Designing a minibinder against a Physella acuta C-type lectin

The target is C-type lectin BfL-2-like isoform X1 from Physella acuta, possibly a single domain of it: METVACWKKFMVTEDKNSTQHHQTVSATCISPTAVKFGNRCFQVFDTPLSWDKADETCSAFTKRRELAKFSTWDELYFLNILQRLHGYKEMWLGANDPTHDGKWVWQDGTIANLSSLWSPNEPNNADGDEYCLEIFSDGKLNDESCNRLRPFVCMELTG

The starting minibinder is: VTEEEFEKYVKELVALILRRKERGEDVPNLSFSKGGIPIDGDLNSMSEKELEEYIREMLRELLER

Every structure and outcome here reflects how a predictive model sees the interface, and none comes from a laboratory measurement.

The first candidate makes the change Y54F in the binder's second helix. The starting design cannot be placed reliably on the target, so Tyr54 has no known partner. The candidate is predicted to bind better and becomes the current lead. Phe54 rests against the target's Trp7, and dropping the hydroxyl may favor this pairing of aromatic rings, though there is no earlier interface for comparison.

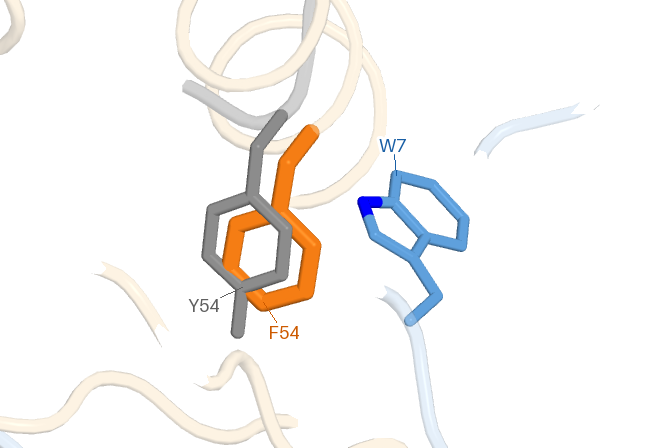
Y54F beside target Trp7, with the old side chain in gray, the new one in orange and the target in blue. Throughout, dashed lines are the polar contacts of just the one model drawn; some don't hold up in repeat predictions, and the text doesn't count them.

P38V replaces a proline in the binder's second strand that lies against target Met11. It comes out ahead in the prediction and is kept. Val38 finds no lasting partner, but the binder shifts: its Ile37 leaves Met11, its Arg23 forms a salt bridge with target Asp74, and its Glu25 comes near that same negative charge. The benefit may be indirect, since valine suits a strand better than proline does.

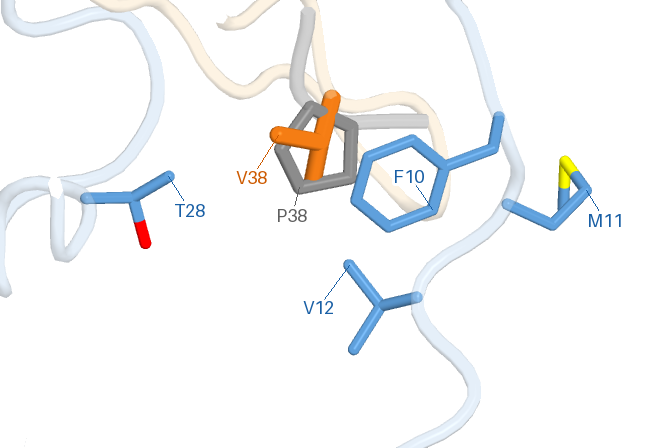
P38V with target Phe10, Met11, Val12 and Thr28.

N29F alters a binder loop residue that leans on target Lys36. Predicted binding is about the same, and the change is set aside. Phe29 makes a backbone hydrogen bond with target Gly38, while the repositioned binder loses the salt bridges from its Arg23 and Arg65 to target Asp74 and Asp46. These effects may cancel.

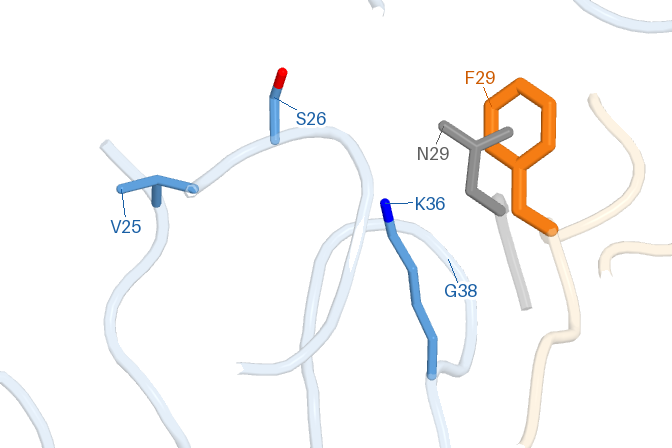
N29F with target Val25, Ser26, Lys36 and Gly38.

In the binder's second helix, E53V replaces a glutamate that grazes target Trp7. The modelled interaction holds level, so the current lead stays. Valine also only grazes the ring. Elsewhere, binder Ile37 regains target Met11, and binder Arg65 loses its salt bridge with target Asp46.

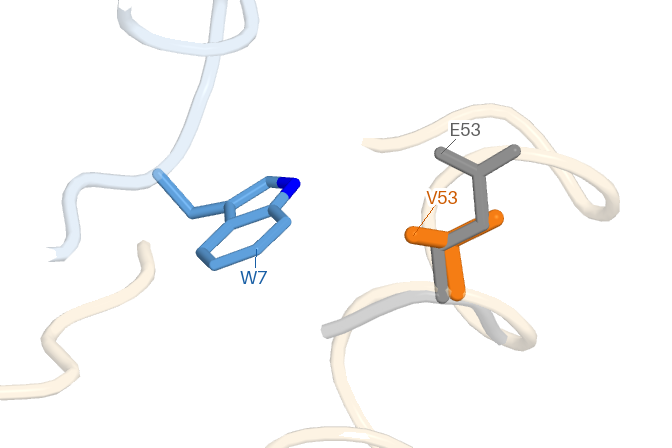
E53V beside target Trp7.

S31E falls in the binder's first strand, where Ser31 is hydrogen bonded, backbone to backbone, with target Lys36. The result is a predicted gain, and the change is carried forward. Glu31 keeps that bond, lies along the lysine and pairs with its positive charge. This added complementarity probably outweighs the salt bridges that binder Arg23 and Arg65 lose as the binder shifts. Moving binder Glu25 away from target Asp74 may also help.

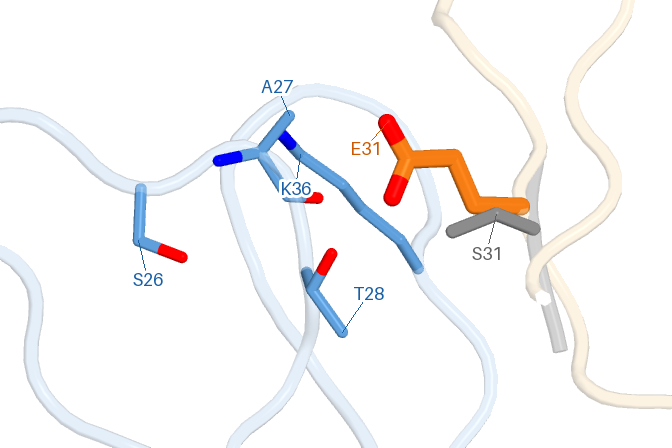
S31E with target Ser26, Ala27, Thr28 and Lys36.

S45A trims a binder loop serine that has no consistent contact with the target. The prediction is essentially unchanged, and serine stays. Ala45 is equally detached, and a new hydrogen bond from binder Arg65 to the backbone of target Thr33 brings no evident advantage.

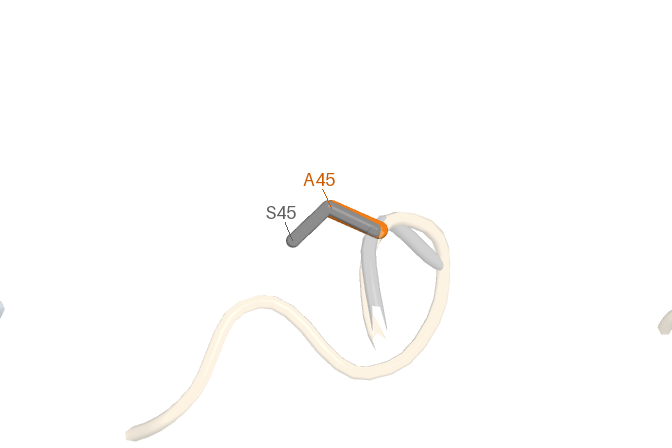
S45A, with the old binder overlaid on the new pose and no target residue near enough to draw.

F54Y restores the binder's original tyrosine, at a point where Phe54 no longer holds any steady contact with the target. The candidate ties with the current lead in the prediction and is not adopted. Tyr54 does lie against target Trp7, which suggests that neither this contact nor the hydroxyl matters much in the present arrangement.

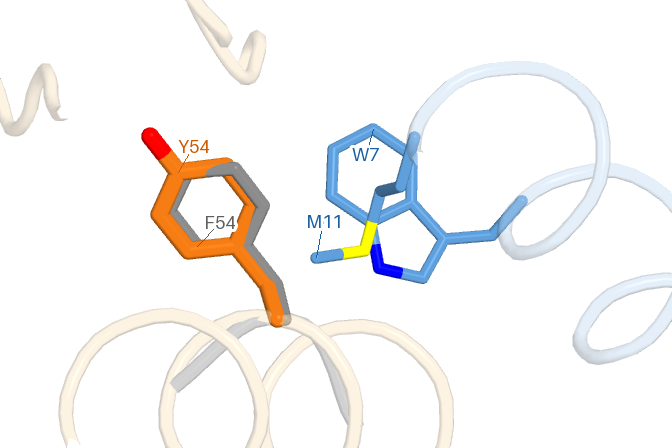
F54Y with target Trp7 and Met11, the old binder overlaid on the new pose.

Y9N replaces a tyrosine in the binder's first helix that covers target Arg84 and Leu85. It is predicted to destabilize the complex and is dropped. Asn9 touches target Ile81 and hydrogen bonds to Arg84, but no longer reaches Leu85. A small polar group seems a poor substitute for broad contact with this largely nonpolar helix face.

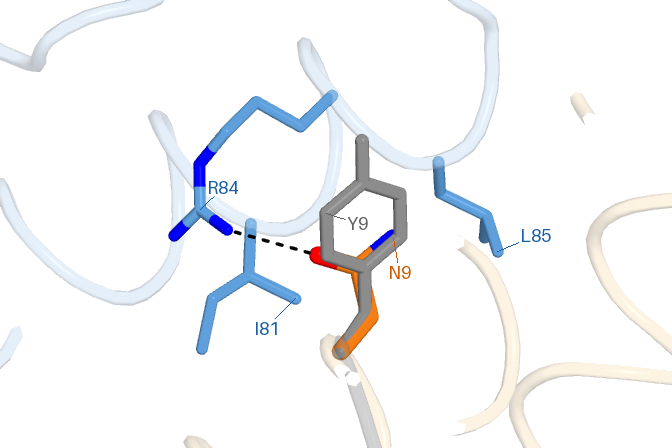
Y9N with target Ile81, Arg84 and Leu85, the old binder overlaid on the new pose.

The next candidate is R20K/E31R/L59A/R65K. Binder Arg20 and Glu31 form salt bridges with target Asp74 and Lys36, binder Leu59 meets target Leu85, and binder Arg65 hydrogen bonds to the backbone of target Val44. The modelled interaction gets weaker, and none of the changes is kept. Lys20 preserves its salt bridge and Ala59 still touches Leu85, but Lys65 loses its hold and Arg31 puts a positive charge beside Lys36. Binder Glu12 and Leu16 also stop nestling against target Tyr77 and Phe37, although other contacts form. Repulsion and a smaller nonpolar side chain are plausible causes that cannot be separated here.

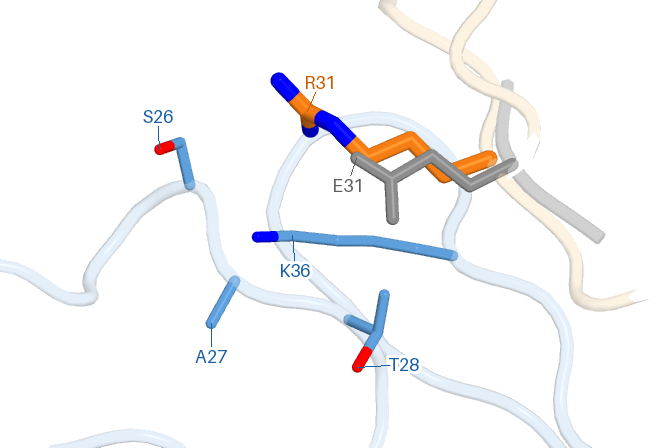
E31R with target Ser26, Ala27, Thr28 and Lys36.

Y9L/L59F alters both binder helices, where Tyr9 contacts target Arg84 and Leu85, and binder Leu59 shares Leu85. The pair is predicted to stabilize the complex and enters the current lead. Both new side chains keep these partners and add target Ile81, while binder Leu62 gains Leu85. The likely reason is a better-fitting nonpolar cluster around the target helix, though neither change can be credited alone.

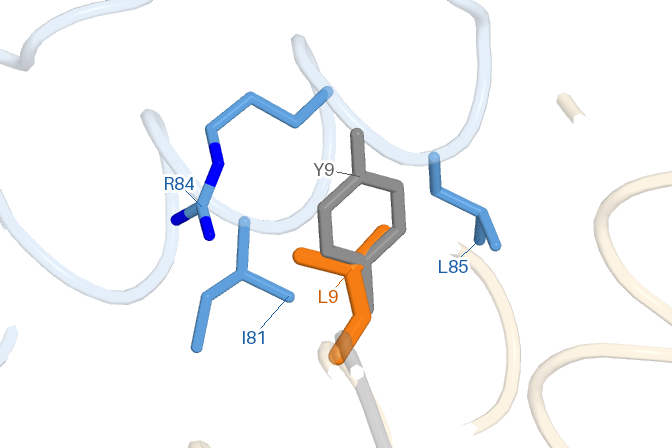
Y9L with target Ile81, Arg84 and Leu85, the old binder overlaid on the new pose.

E12S shortens a glutamate in the binder's first helix that lies against target Tyr77, hydrogen bonds to it and forms a salt bridge with target Arg84. This candidate comes out behind in the prediction, so glutamate remains. Ser12 merely brushes target Tyr77 and Ile81. It apparently lacks the reach and charge needed to engage the tyrosine and arginine together.

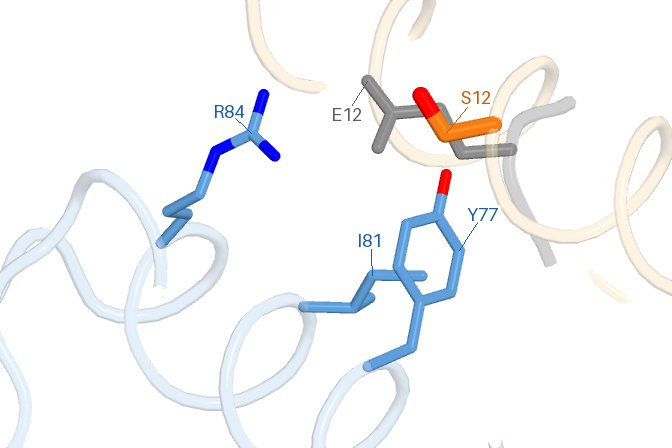
E12S with target Tyr77, Ile81 and Arg84.

G41V/M58L changes a binder loop glycine with no regular partner and a second-helix methionine that rests on target Val35. It is predicted to bind worse and is discarded. Val41 gains no stable contact, Leu58 still meets Val35, and the binder shifts. The contacts do not explain the result, though the loop may need glycine's flexibility.

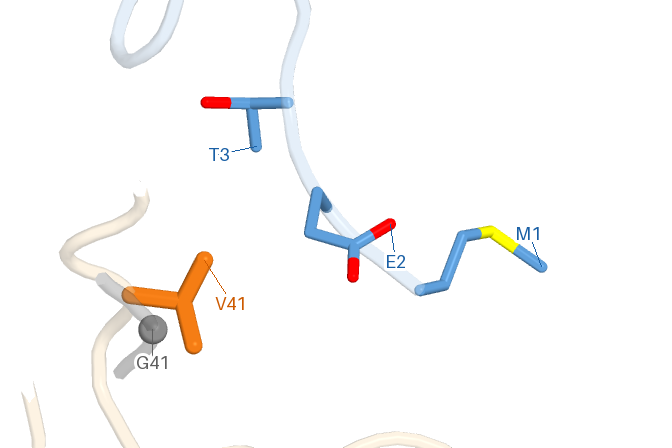
G41V with target Met1, Glu2 and Thr3, the old binder overlaid on the new pose.

L62D replaces a leucine in the binder's second helix that spans target Val35 and Leu85. The predicted loss is large, and leucine is retained. Asp62 only skims target Leu85 and His86. The binder moves, breaking the backbone bond between its Glu31 and target Lys36, while its Phe59 and Leu63 leave target Ile81 and Leu85. A carboxylate is costly to bury among nonpolar groups, which probably explains why the disruption spreads so far.

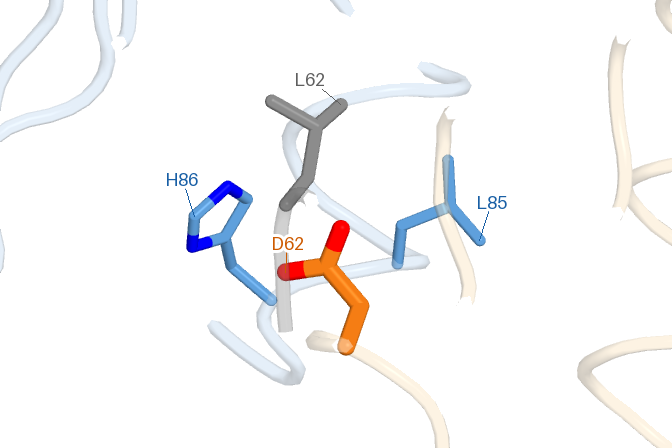
L62D with target Leu85 and His86, the old binder overlaid on the new pose.

S47T adds a methyl group to a binder loop residue that stands clear of the target. There is no appreciable predicted gain or loss, and the current lead stands. Thr47 likewise makes no lasting contact.

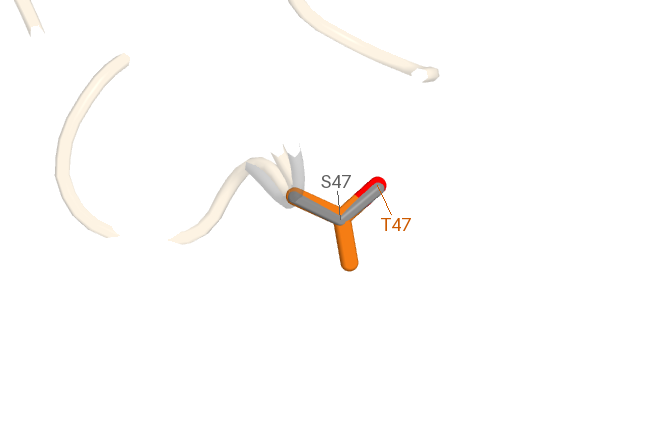
S47T, with the old binder overlaid on the new pose and no target residue within drawing range.

N29E/S33V/F54Y/R65Q spreads across the binder. Its Asn29 shares a backbone hydrogen bond with target Gly38, its Ser33 and Arg65 lightly touch target Pro32 and Thr33, and its Phe54 has no fixed partner. The modelled interaction gets stronger, and the whole set is carried forward. Glu29 keeps the backbone bond and takes over the salt bridge to target Lys36 from binder Glu31. Val33 settles against Pro32, Gln65 lies on Thr33 and hydrogen bonds to its backbone, and Tyr54 just grazes target Trp7. A closer fit along this stretch of the target is a reasonable explanation, but the individual contributions are unknown.

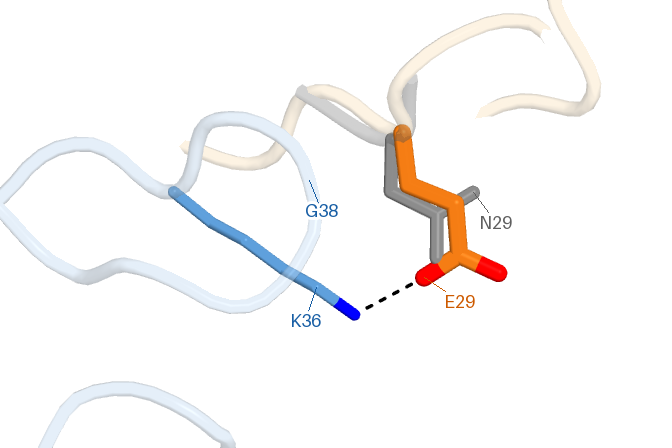
N29E with target Lys36 and Gly38.

In L30A/F32N/D42R/F59L, binder Leu30 starts against target Phe37 and binder Phe59 against target Ile81 and Leu85. Binder Phe32 skims target Ala34, and binder Asp42 has no steady partner. The candidate falls far behind in the prediction and is rejected. Ala30 loses Phe37 and Leu59 loses Ile81, while Asn32 and Arg42 only brush target Lys36 and Phe10. As the binder shifts, its Pro28 leaves Phe37 and its Glu29 leaves Lys36. Removing so much nonpolar bulk probably loosens the first strand's hold and may also disturb the binder's own fold.

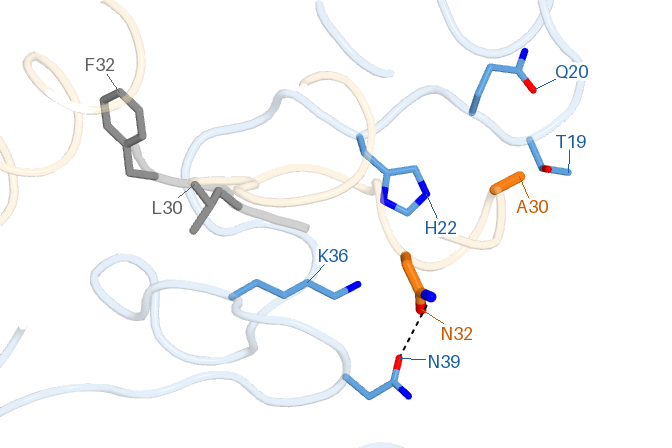
F32N and L30A with target Thr19, Gln20, His22, Lys36 and Asn39, the old binder overlaid on the new pose.

Y54L exchanges the binder tyrosine that grazes target Trp7 for an aliphatic residue. Predicted binding hardly moves, and tyrosine stays. Leu54 makes only glancing contact with target Phe10, and binder Val33 loses target Pro32. Position 54 again appears tolerant once the rest of the interface is established.

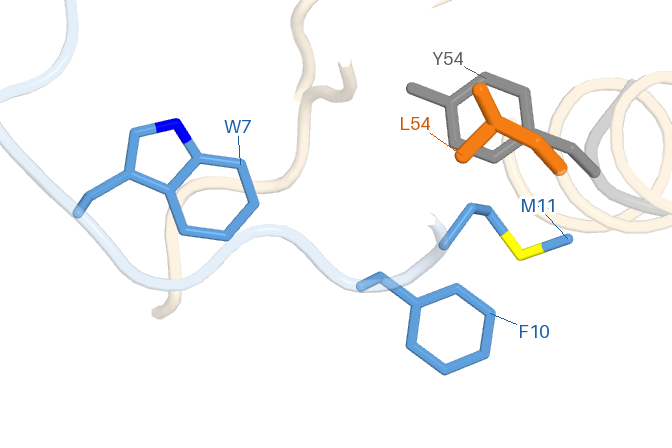
Y54L with target Trp7, Phe10 and Met11.

E31N/L63K changes binder Glu31, which lies along target Lys36 and bonds to its backbone, and binder Leu63, which contacts target Leu85. The outcome is a predicted loss, and the current lead is unchanged. Both new residues keep those contacts, and binder Val38 and Leu62 even gain target Thr28 and His86, so the contacts offer no clear cause. Less negative charge near Lys36, or a charged group near Leu85, could be responsible.

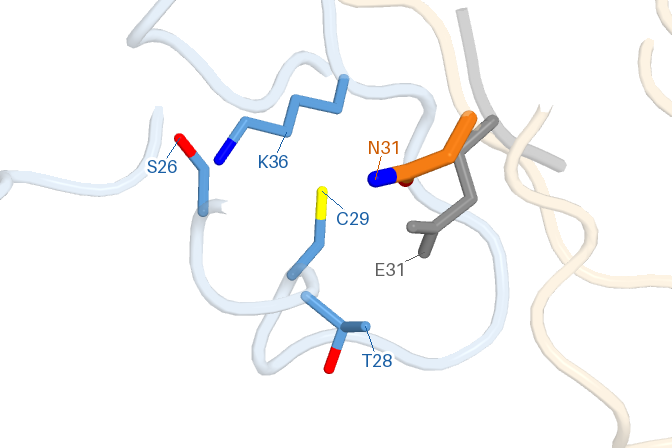
E31N with target Ser26, Thr28, Cys29 and Lys36.

R20Q replaces the arginine in the binder's first helix that forms a salt bridge with target Asp74. The candidate is predicted to bind worse and is not kept. Gln20 hydrogen bonds to Asp74, and a shift brings binder Glu25 close to that aspartate. A neutral hydrogen bond probably cannot replace the charge pairing, especially with another acid nearby.

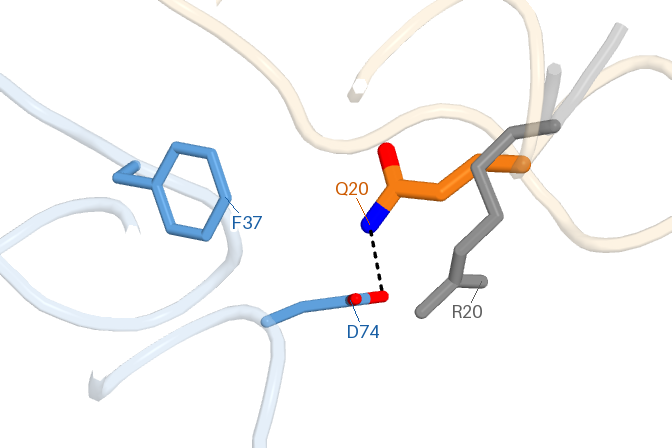
R20Q with target Phe37 and Asp74.

The best design overall is the one produced by N29E/S33V/F54Y/R65Q. Relative to the start it carries Y9L/N29E/S31E/S33V/P38V/L59F/R65Q, with position 54 back at tyrosine. It is predicted to bind far better than the starting design, and its interface is modelled with confidence.

Its sequence is: VTEEEFEKLVKELVALILRRKERGEDVPELEFVKGGIVIDGDLNSMSEKELEEYIREMFRELLEQ

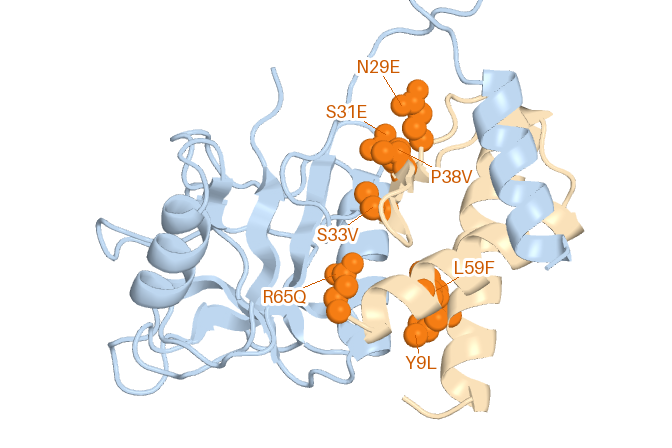
The final complex, with the target in pale blue, the binder in pale orange and the side chains that differ from the start as orange spheres.

Against this target, the predictions favor substantial nonpolar side chains over the patch formed by its Val35, Phe78, Ile81 and Leu85. Binder Leu62 has the clearest support, and Leu9 and Phe59 are favored as a pair, with Leu13, Met58 and Leu63 completing the cluster. At the rim, the predictions favor long, complementary charges: binder Glu12 for target Tyr77 and Arg84, and binder Arg20 for target Asp74.

They also favor a binder segment that pairs with the backbone of target Lys36 and Gly38 and offers the lysine glutamate at binder positions 29 and 31. Alongside it, binder Pro28 and Leu30 cover target Phe37, binder Val33 meets target Pro32, and binder Gln65 bonds to target Thr33, though none of these is tested alone. Valine is preferred to proline at binder position 38, while positions 45, 47, 53 and, in the later designs, 54 tolerate the changes tried. The predictions argue against an acid at binder position 62, short polar residues at 9 or 12, and loss of the positive charge at 20. Less certainly, they also disfavor a positive charge facing target Lys36 and the removal of nonpolar bulk from the binder's first strand.